Stepwise mutation of a nanobody against a DUF393 protein

The target is a DUF393 domain-containing protein from Actinomycetota, or possibly one domain of it: MTSHTKTVVLLDAECTLCNKFAVFIYPRLHTDSSLQFFGLASETGVELISHLPEDLKKIDSMYLLIDGVPYVRSTAIIKCLQLMKLPYRIIGSLIYLIPKQLRDVLYDFVARKRKSIFGTTDSCIFLSFNKNGDSSTC

The starting binder is a nanobody (VHH), numbered sequentially along its chain: QVQLVESGGGLVRTGGSLRLSCAASGSINDYFFFKWYRQAPGLQREWIATITPGGGVFYASSVEGRFTGSRENEETVYLYLNNLEPEDTAVYYCEVVDFEEDEHYWGQGTQVTVSS

All structures are predictions, and every effect on binding is computed from them rather than measured.

The first step, V97T in CDR3 of the binder, is predicted to be harmless but brings no gain. The valine only grazes the target's V69 and Y71, and threonine, similar in shape but more polar, settles against V69. Elsewhere, the binder's Y37 gains a hydrogen bond to the target's D67, while its T50 and F99 meet the target's G68 and P70, respectively. The salt bridge from the binder's K35 to D67 is lost. These changes may offset one another, and the starting design remains the parent.

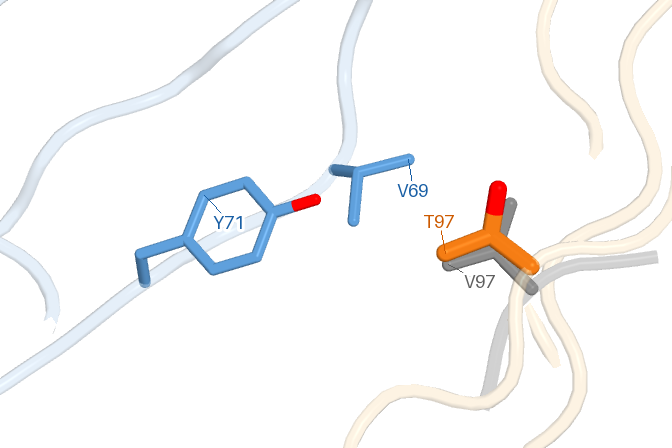
V97T beside the target's V69 and Y71, with the old side chain in gray, the new one in orange and target residues in blue. Here and below, any dashes link polar atoms that lie close in one sampled model; some don't hold up in repeat predictions, and the text doesn't count them.

F58L, in CDR2, is computed to be neutral. Leucine rests against the target's H51 and G68 just as phenylalanine does, which suggests that this contact needs some hydrophobic bulk but not necessarily an aromatic ring. The mutation is not retained.

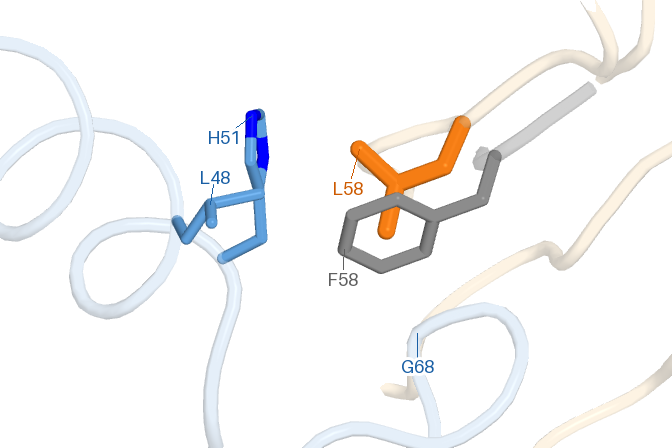
F58L with the target's L48, H51 and G68.

The next step, V97P, is predicted to be very harmful. The variant yields no reliable model of the complex, although the valine makes only marginal contact with the target's V69 and Y71. Proline lacks a backbone amide hydrogen and restricts the chain's conformation, so it may distort the strand leading into CDR3. Since threonine is tolerated here, the backbone is a likelier cause than the lost contact. The parent is unchanged.

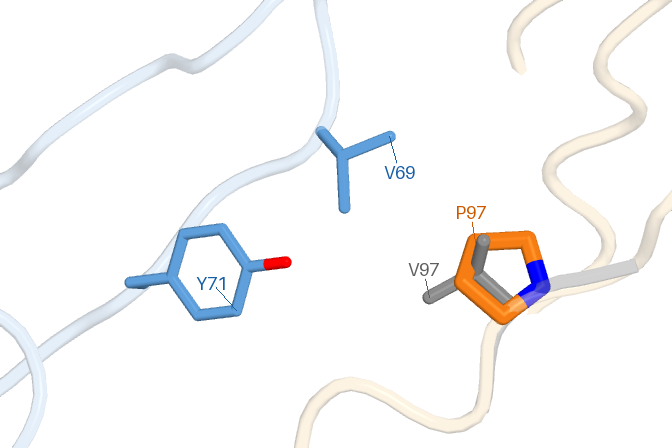
V97P near the target's V69 and Y71.

Combining Y31E in CDR1 with T52I in CDR2 is predicted to be harmless, with no net benefit. The binder's Y31 forms a hydrogen bond to the target's D55, and glutamate replaces that bond with a nearby like charge. The binder's E100 also comes close to D55. Meanwhile, isoleucine at position 52 lies against the target's H51, which threonine hardly reaches, and the binder's F99 takes over from its P53 in contacting the target's P53. Better packing may compensate for poorer electrostatics, but the effects cannot be separated. Neither mutation is kept.

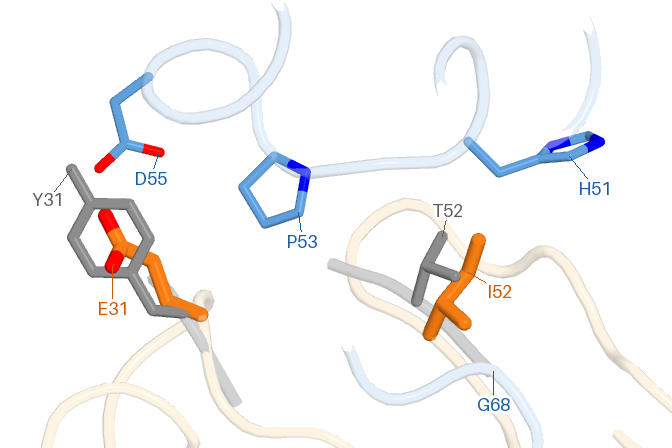
Y31E and T52I with the target's H51, P53, D55 and G68.

T52G is computed to be unfavorable. No dependable pose emerges, and the loss of threonine's faint contact with the target's H51 seems too small to explain this. Threonine and isoleucine are both β-branched and limit backbone motion, so glycine may leave CDR2 too flexible. The parent keeps T52.

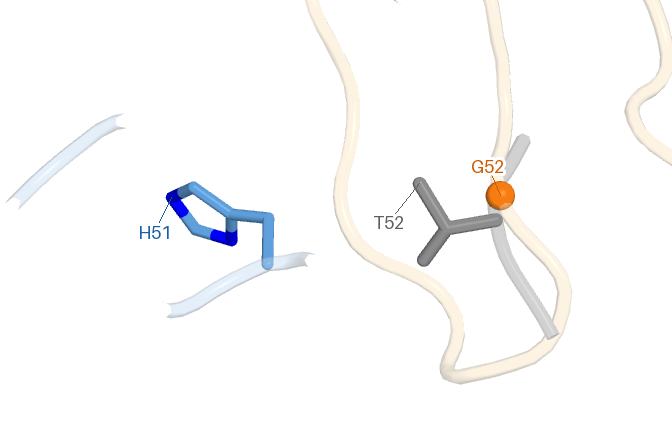
T52G next to the target's H51.

Pairing Y31F with F58L is predicted to be harmful, and the binder can no longer be placed with confidence. Phenylalanine at position 31 lacks the hydroxyl that bonds to the target's D55, while position 58 faces the target's H51 and G68. Because F58L alone is neutral, suspicion falls on Y31F or on the combination. The missing hydrogen bond is an incomplete explanation, however, since the variant carrying Y31E also loses it at no net cost. The pair is discarded.

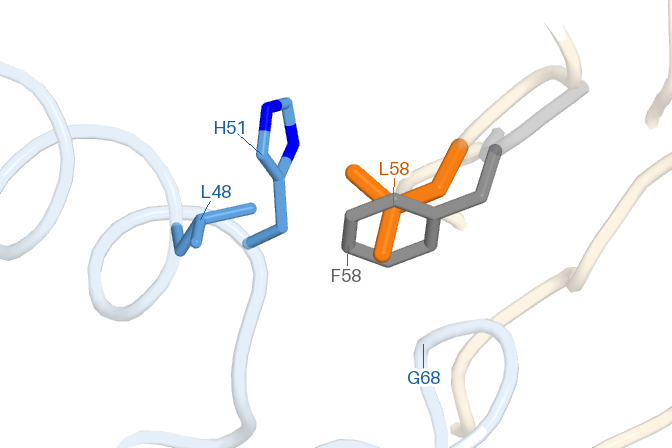
F58L with the target's L48, H51 and G68.

Together, F33I in CDR1 and D102N in CDR3 are computed to be strongly unfavorable, leaving no credible complex. In the parent, the F33 ring covers the target's P53, V69 and P70, and D102 makes a salt bridge to the target's K79 and a hydrogen bond to its Y96. Isoleucine offers less reach and no flat face, and asparagine removes the charge needed for the salt bridge. Either change could be responsible, and neither is adopted.

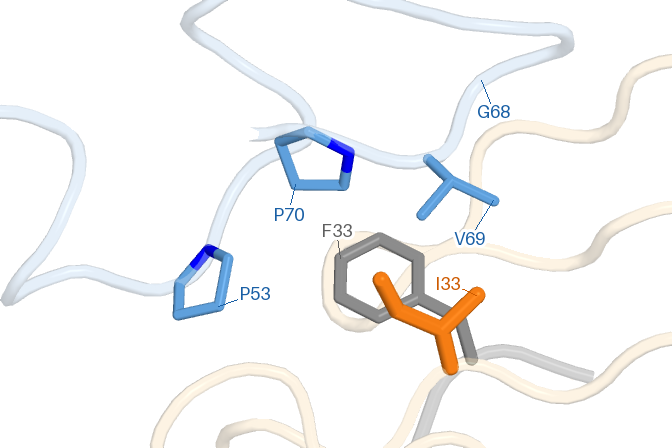
F33I facing the target's P53, G68, V69 and P70.

F99Y, in CDR3, is predicted to be helpful. Tyrosine keeps the contact that phenylalanine makes with the target's L56 and adds one with P70, while the binder's V97 closes in on the target's V69. Against this, the contact between the P53 residues of the two chains is lost, and the binder's E100 approaches the like-charged target D55. The new hydroxyl has no evident hydrogen-bond partner, so the gain may come from a closer fit along the strand bearing V69 and P70. This variant becomes the parent.

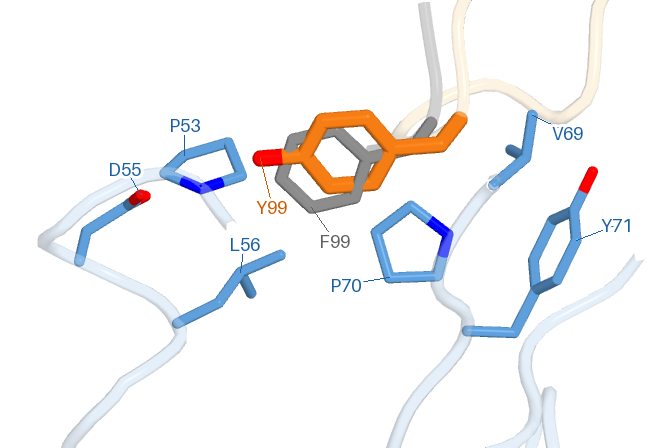
F99Y among the target's P53, D55, L56, V69, P70 and Y71.

For K35D, in CDR1, the computed effect is highly unfavorable. The lysine lies along the target's D67 and V69 and forms a salt bridge with D67, whereas the aspartate variant finds no convincing pose. The mutation shortens the side chain and would set one carboxylate against another. As the V97T variant loses this salt bridge without net harm, repulsion and lost packing probably matter more than the broken bridge alone. K35 stays.

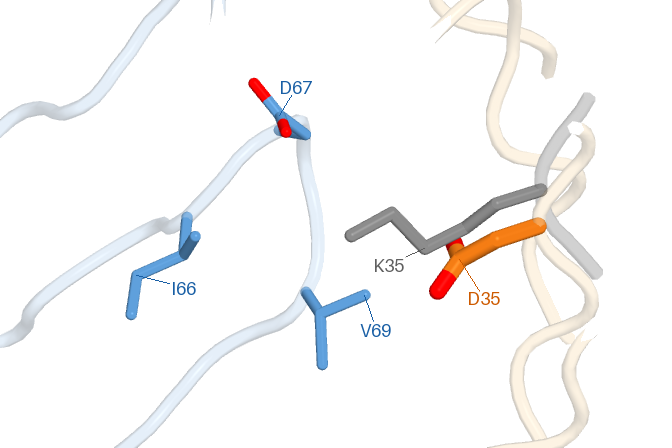
K35D opposite the target's I66, D67 and V69.

The step that joins F33L and V97I is predicted to be harmless, though no better than the parent. Leucine at position 33 holds on to the target's V69 and P70 but no longer reaches its P53, and isoleucine at position 97 touches V69 as valine does. The binder's W47 and T52 gain hydrogen bonds to the backbone of the target's D67 and H51, respectively, and its T50 meets the target's G68. In this setting, a nonaromatic side chain appears sufficient at position 33 if it still covers V69 and P70. The parent is not replaced.

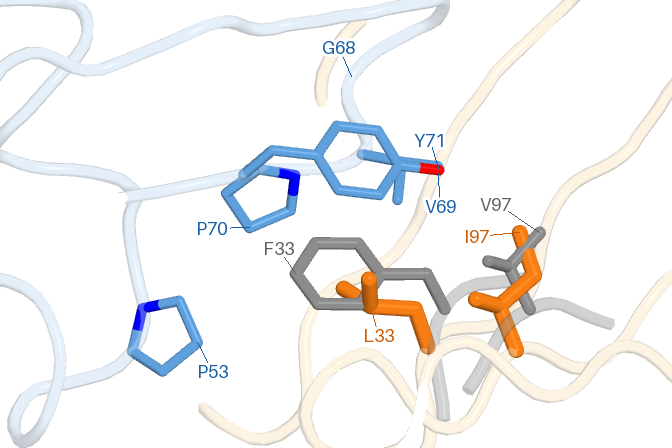
F33L and V97I with the target's P53, G68, V69, P70 and Y71.

G56R in CDR2, combined with Y99I, is computed to make no appreciable difference. Glycine scarcely meets the target's H51, whereas arginine lies against it and forms a salt bridge with the target's E47. Isoleucine at position 99 retains the target's P70 but gives up its L56. The binder's K35, F58 and V97 also lose packing with the target's D67, H51 and V69, respectively. Gains and losses plausibly cancel, and the pair is set aside.

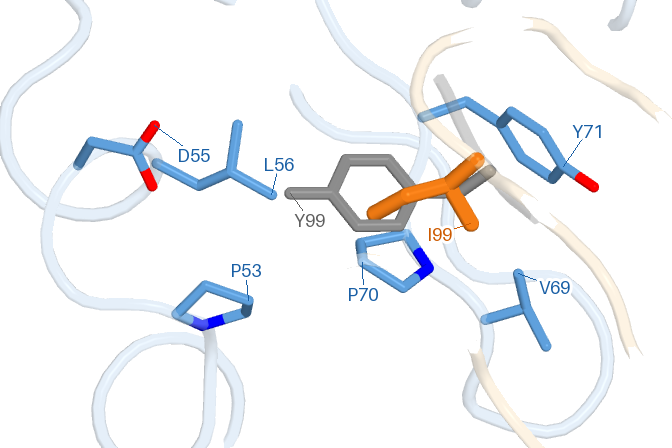
Y99I with the target's P53, D55, L56, V69, P70 and Y71.

F33I together with F58V is predicted to be severely harmful, and no trustworthy pose remains. Both mutations replace a ring with a smaller, β-branched side chain, one over the target's P53, V69 and P70 and the other over its L48, H51 and G68. Leucine is tolerated at each site, so branching next to the backbone may be a poor fit. Both variants containing F33I fare badly, but each has a second mutation, so its role is not isolated. The parent stands.

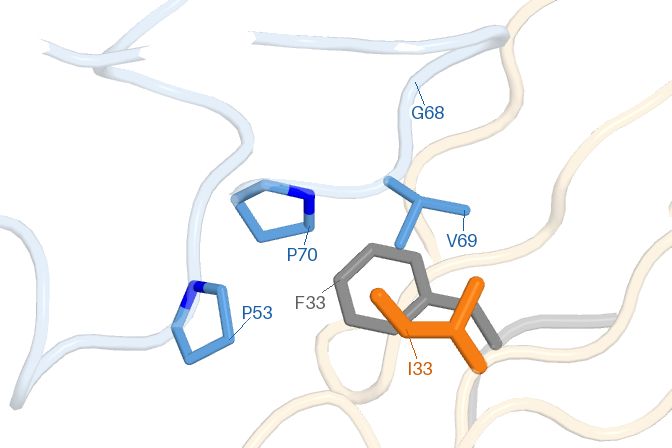
F33I beside the target's P53, G68, V69 and P70.

The double mutation F33K and K35N is computed to be very unfavorable, with no well-defined complex. Lysine at position 33 would bring a charge onto the nonpolar patch formed by the target's P53, V69 and P70. Asparagine at position 35 is short and neutral, and cannot reproduce the salt bridge to the target's D67. Moving the positive charge along CDR1 thus seems to suit neither site, although the two effects are confounded. Both mutations are dropped.

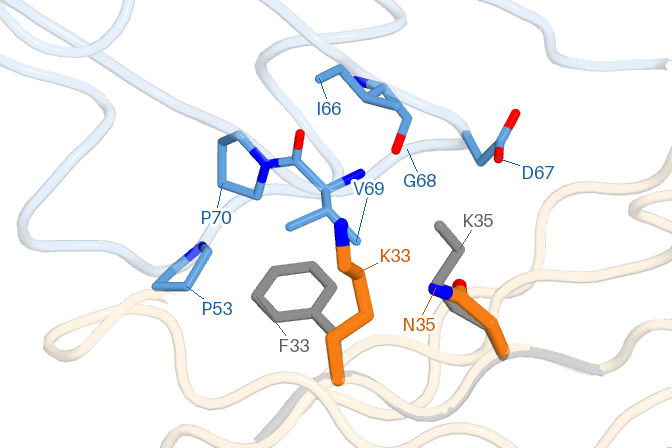
F33K and K35N, with the variant laid onto the parent's pose, near the target's P53, I66, D67, G68, V69 and P70.

Introducing F33Y with Y99N is predicted to be helpful. Tyrosine at position 33 preserves the ring contacts with the target's P53, V69 and P70. Asparagine at position 99 trades packing against the target's L56 and P70 for a hydrogen bond to the P70 backbone and contact with Y71. The binder's T50, T52 and P53 gain contacts with the target's G68, H51 backbone and P53, respectively. Its V97 leaves the target's V69, and its E100 moves away from the target's D55. The new backbone bonds and reduced repulsion could explain the gain, but neither mutation can be credited alone. Both pass into the new parent.

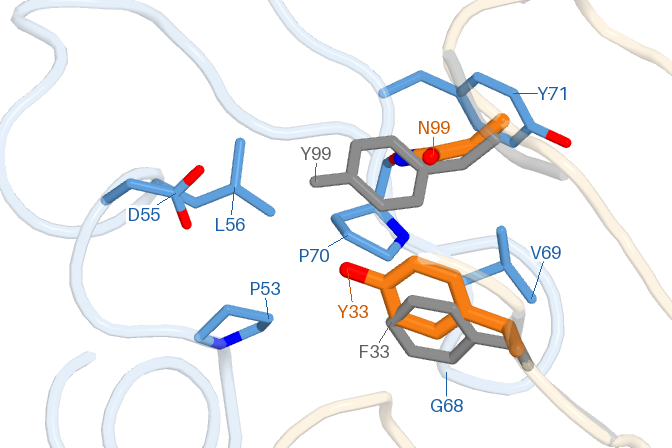
F33Y and Y99N with the target's P53, D55, L56, G68, V69, P70 and Y71.

Y31E with G56K is computed to be favorable. In this parent, the binder's Y31 has no stable contact with the target, and glutamate makes none either. Lysine at position 56 lies against the target's H51, which glycine only brushes, and the binder's N99 adds a contact with the target's V69. The binder's Y33, T50 and T52 lose their contacts with the target's P53, G68 and H51 backbone, respectively. A long side chain against H51 is a plausible source of the gain, but it is not tested alone, and arginine there brings no net gain when paired with Y99I. Both mutations are carried forward.

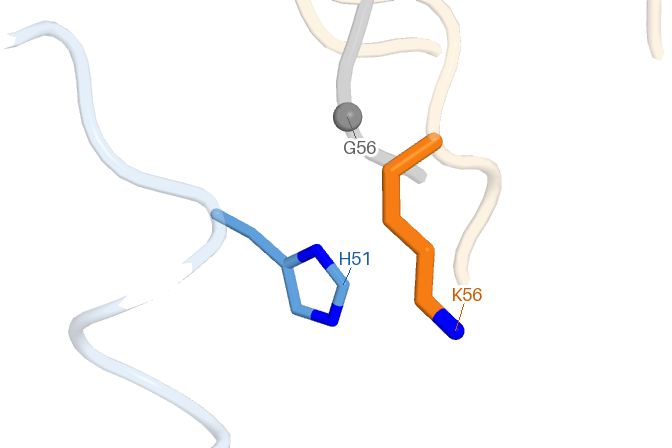
G56K beside the target's H51.

E31S with F58Y is predicted to be harmless, without improving on the parent. Serine, like glutamate, forms no lasting contact from position 31. Tyrosine at position 58 keeps the target's G68 but loses its L48, apparently at little cost. Neither mutation is retained.

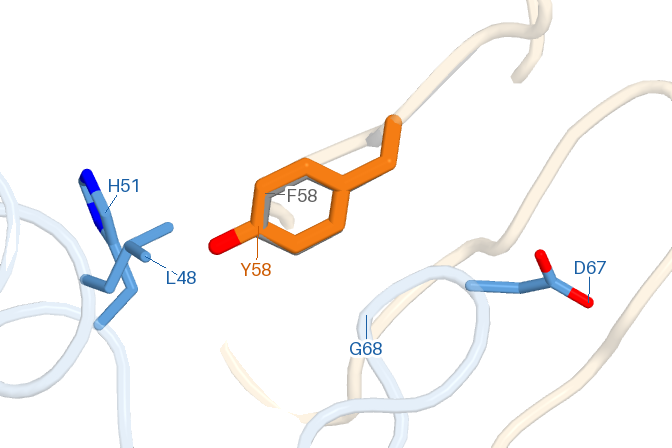
F58Y with the target's L48, H51, D67 and G68.

The best design overall carries Y31E, F33Y, G56K and F99N relative to the start. Its interface is modelled with confidence, and it is predicted to bind far better than the starting nanobody: QVQLVESGGGLVRTGGSLRLSCAASGSINDEFYFKWYRQAPGLQREWIATITPGGKVFYASSVEGRFTGSRENEETVYLYLNNLEPEDTAVYYCEVVDNEEDEHYWGQGTQVTVSS

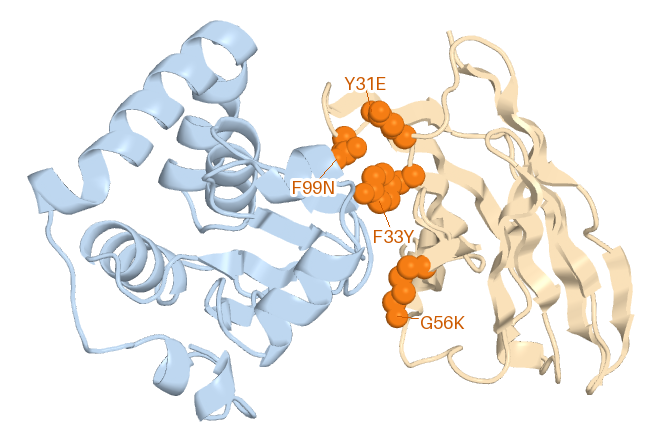
The final complex, with the target in pale blue, the binder in pale orange and side chains that differ from the start as orange spheres.

The predictions favor a binder that grips the target from D67 to Y71. At binder position 33, they favor an aromatic ring over V69 and P70, with leucine tolerated. The long, positive K35 pairs with the target's D67, supported by the binder's W47 and by a hydrogen bond from its T50 to the D67 backbone. Position 99 accepts varied side chains that reach the target's P70, and the best design uses asparagine to bond to that backbone. Around this core, the models favor a long, basic side chain at binder position 56 against the target's H51, a ring or leucine at position 58 over the target's G68, and an acidic residue at position 102 facing the target's K79 and Y96. Position 31 makes no steady contact in the best design.

The predictions argue against an acidic residue at binder position 35, proline at 97 and glycine at 52. Less certainly, because these changes appear only in pairs, they disfavor phenylalanine at 31, isoleucine or lysine at 33, valine at 58 and asparagine at 35 or 102.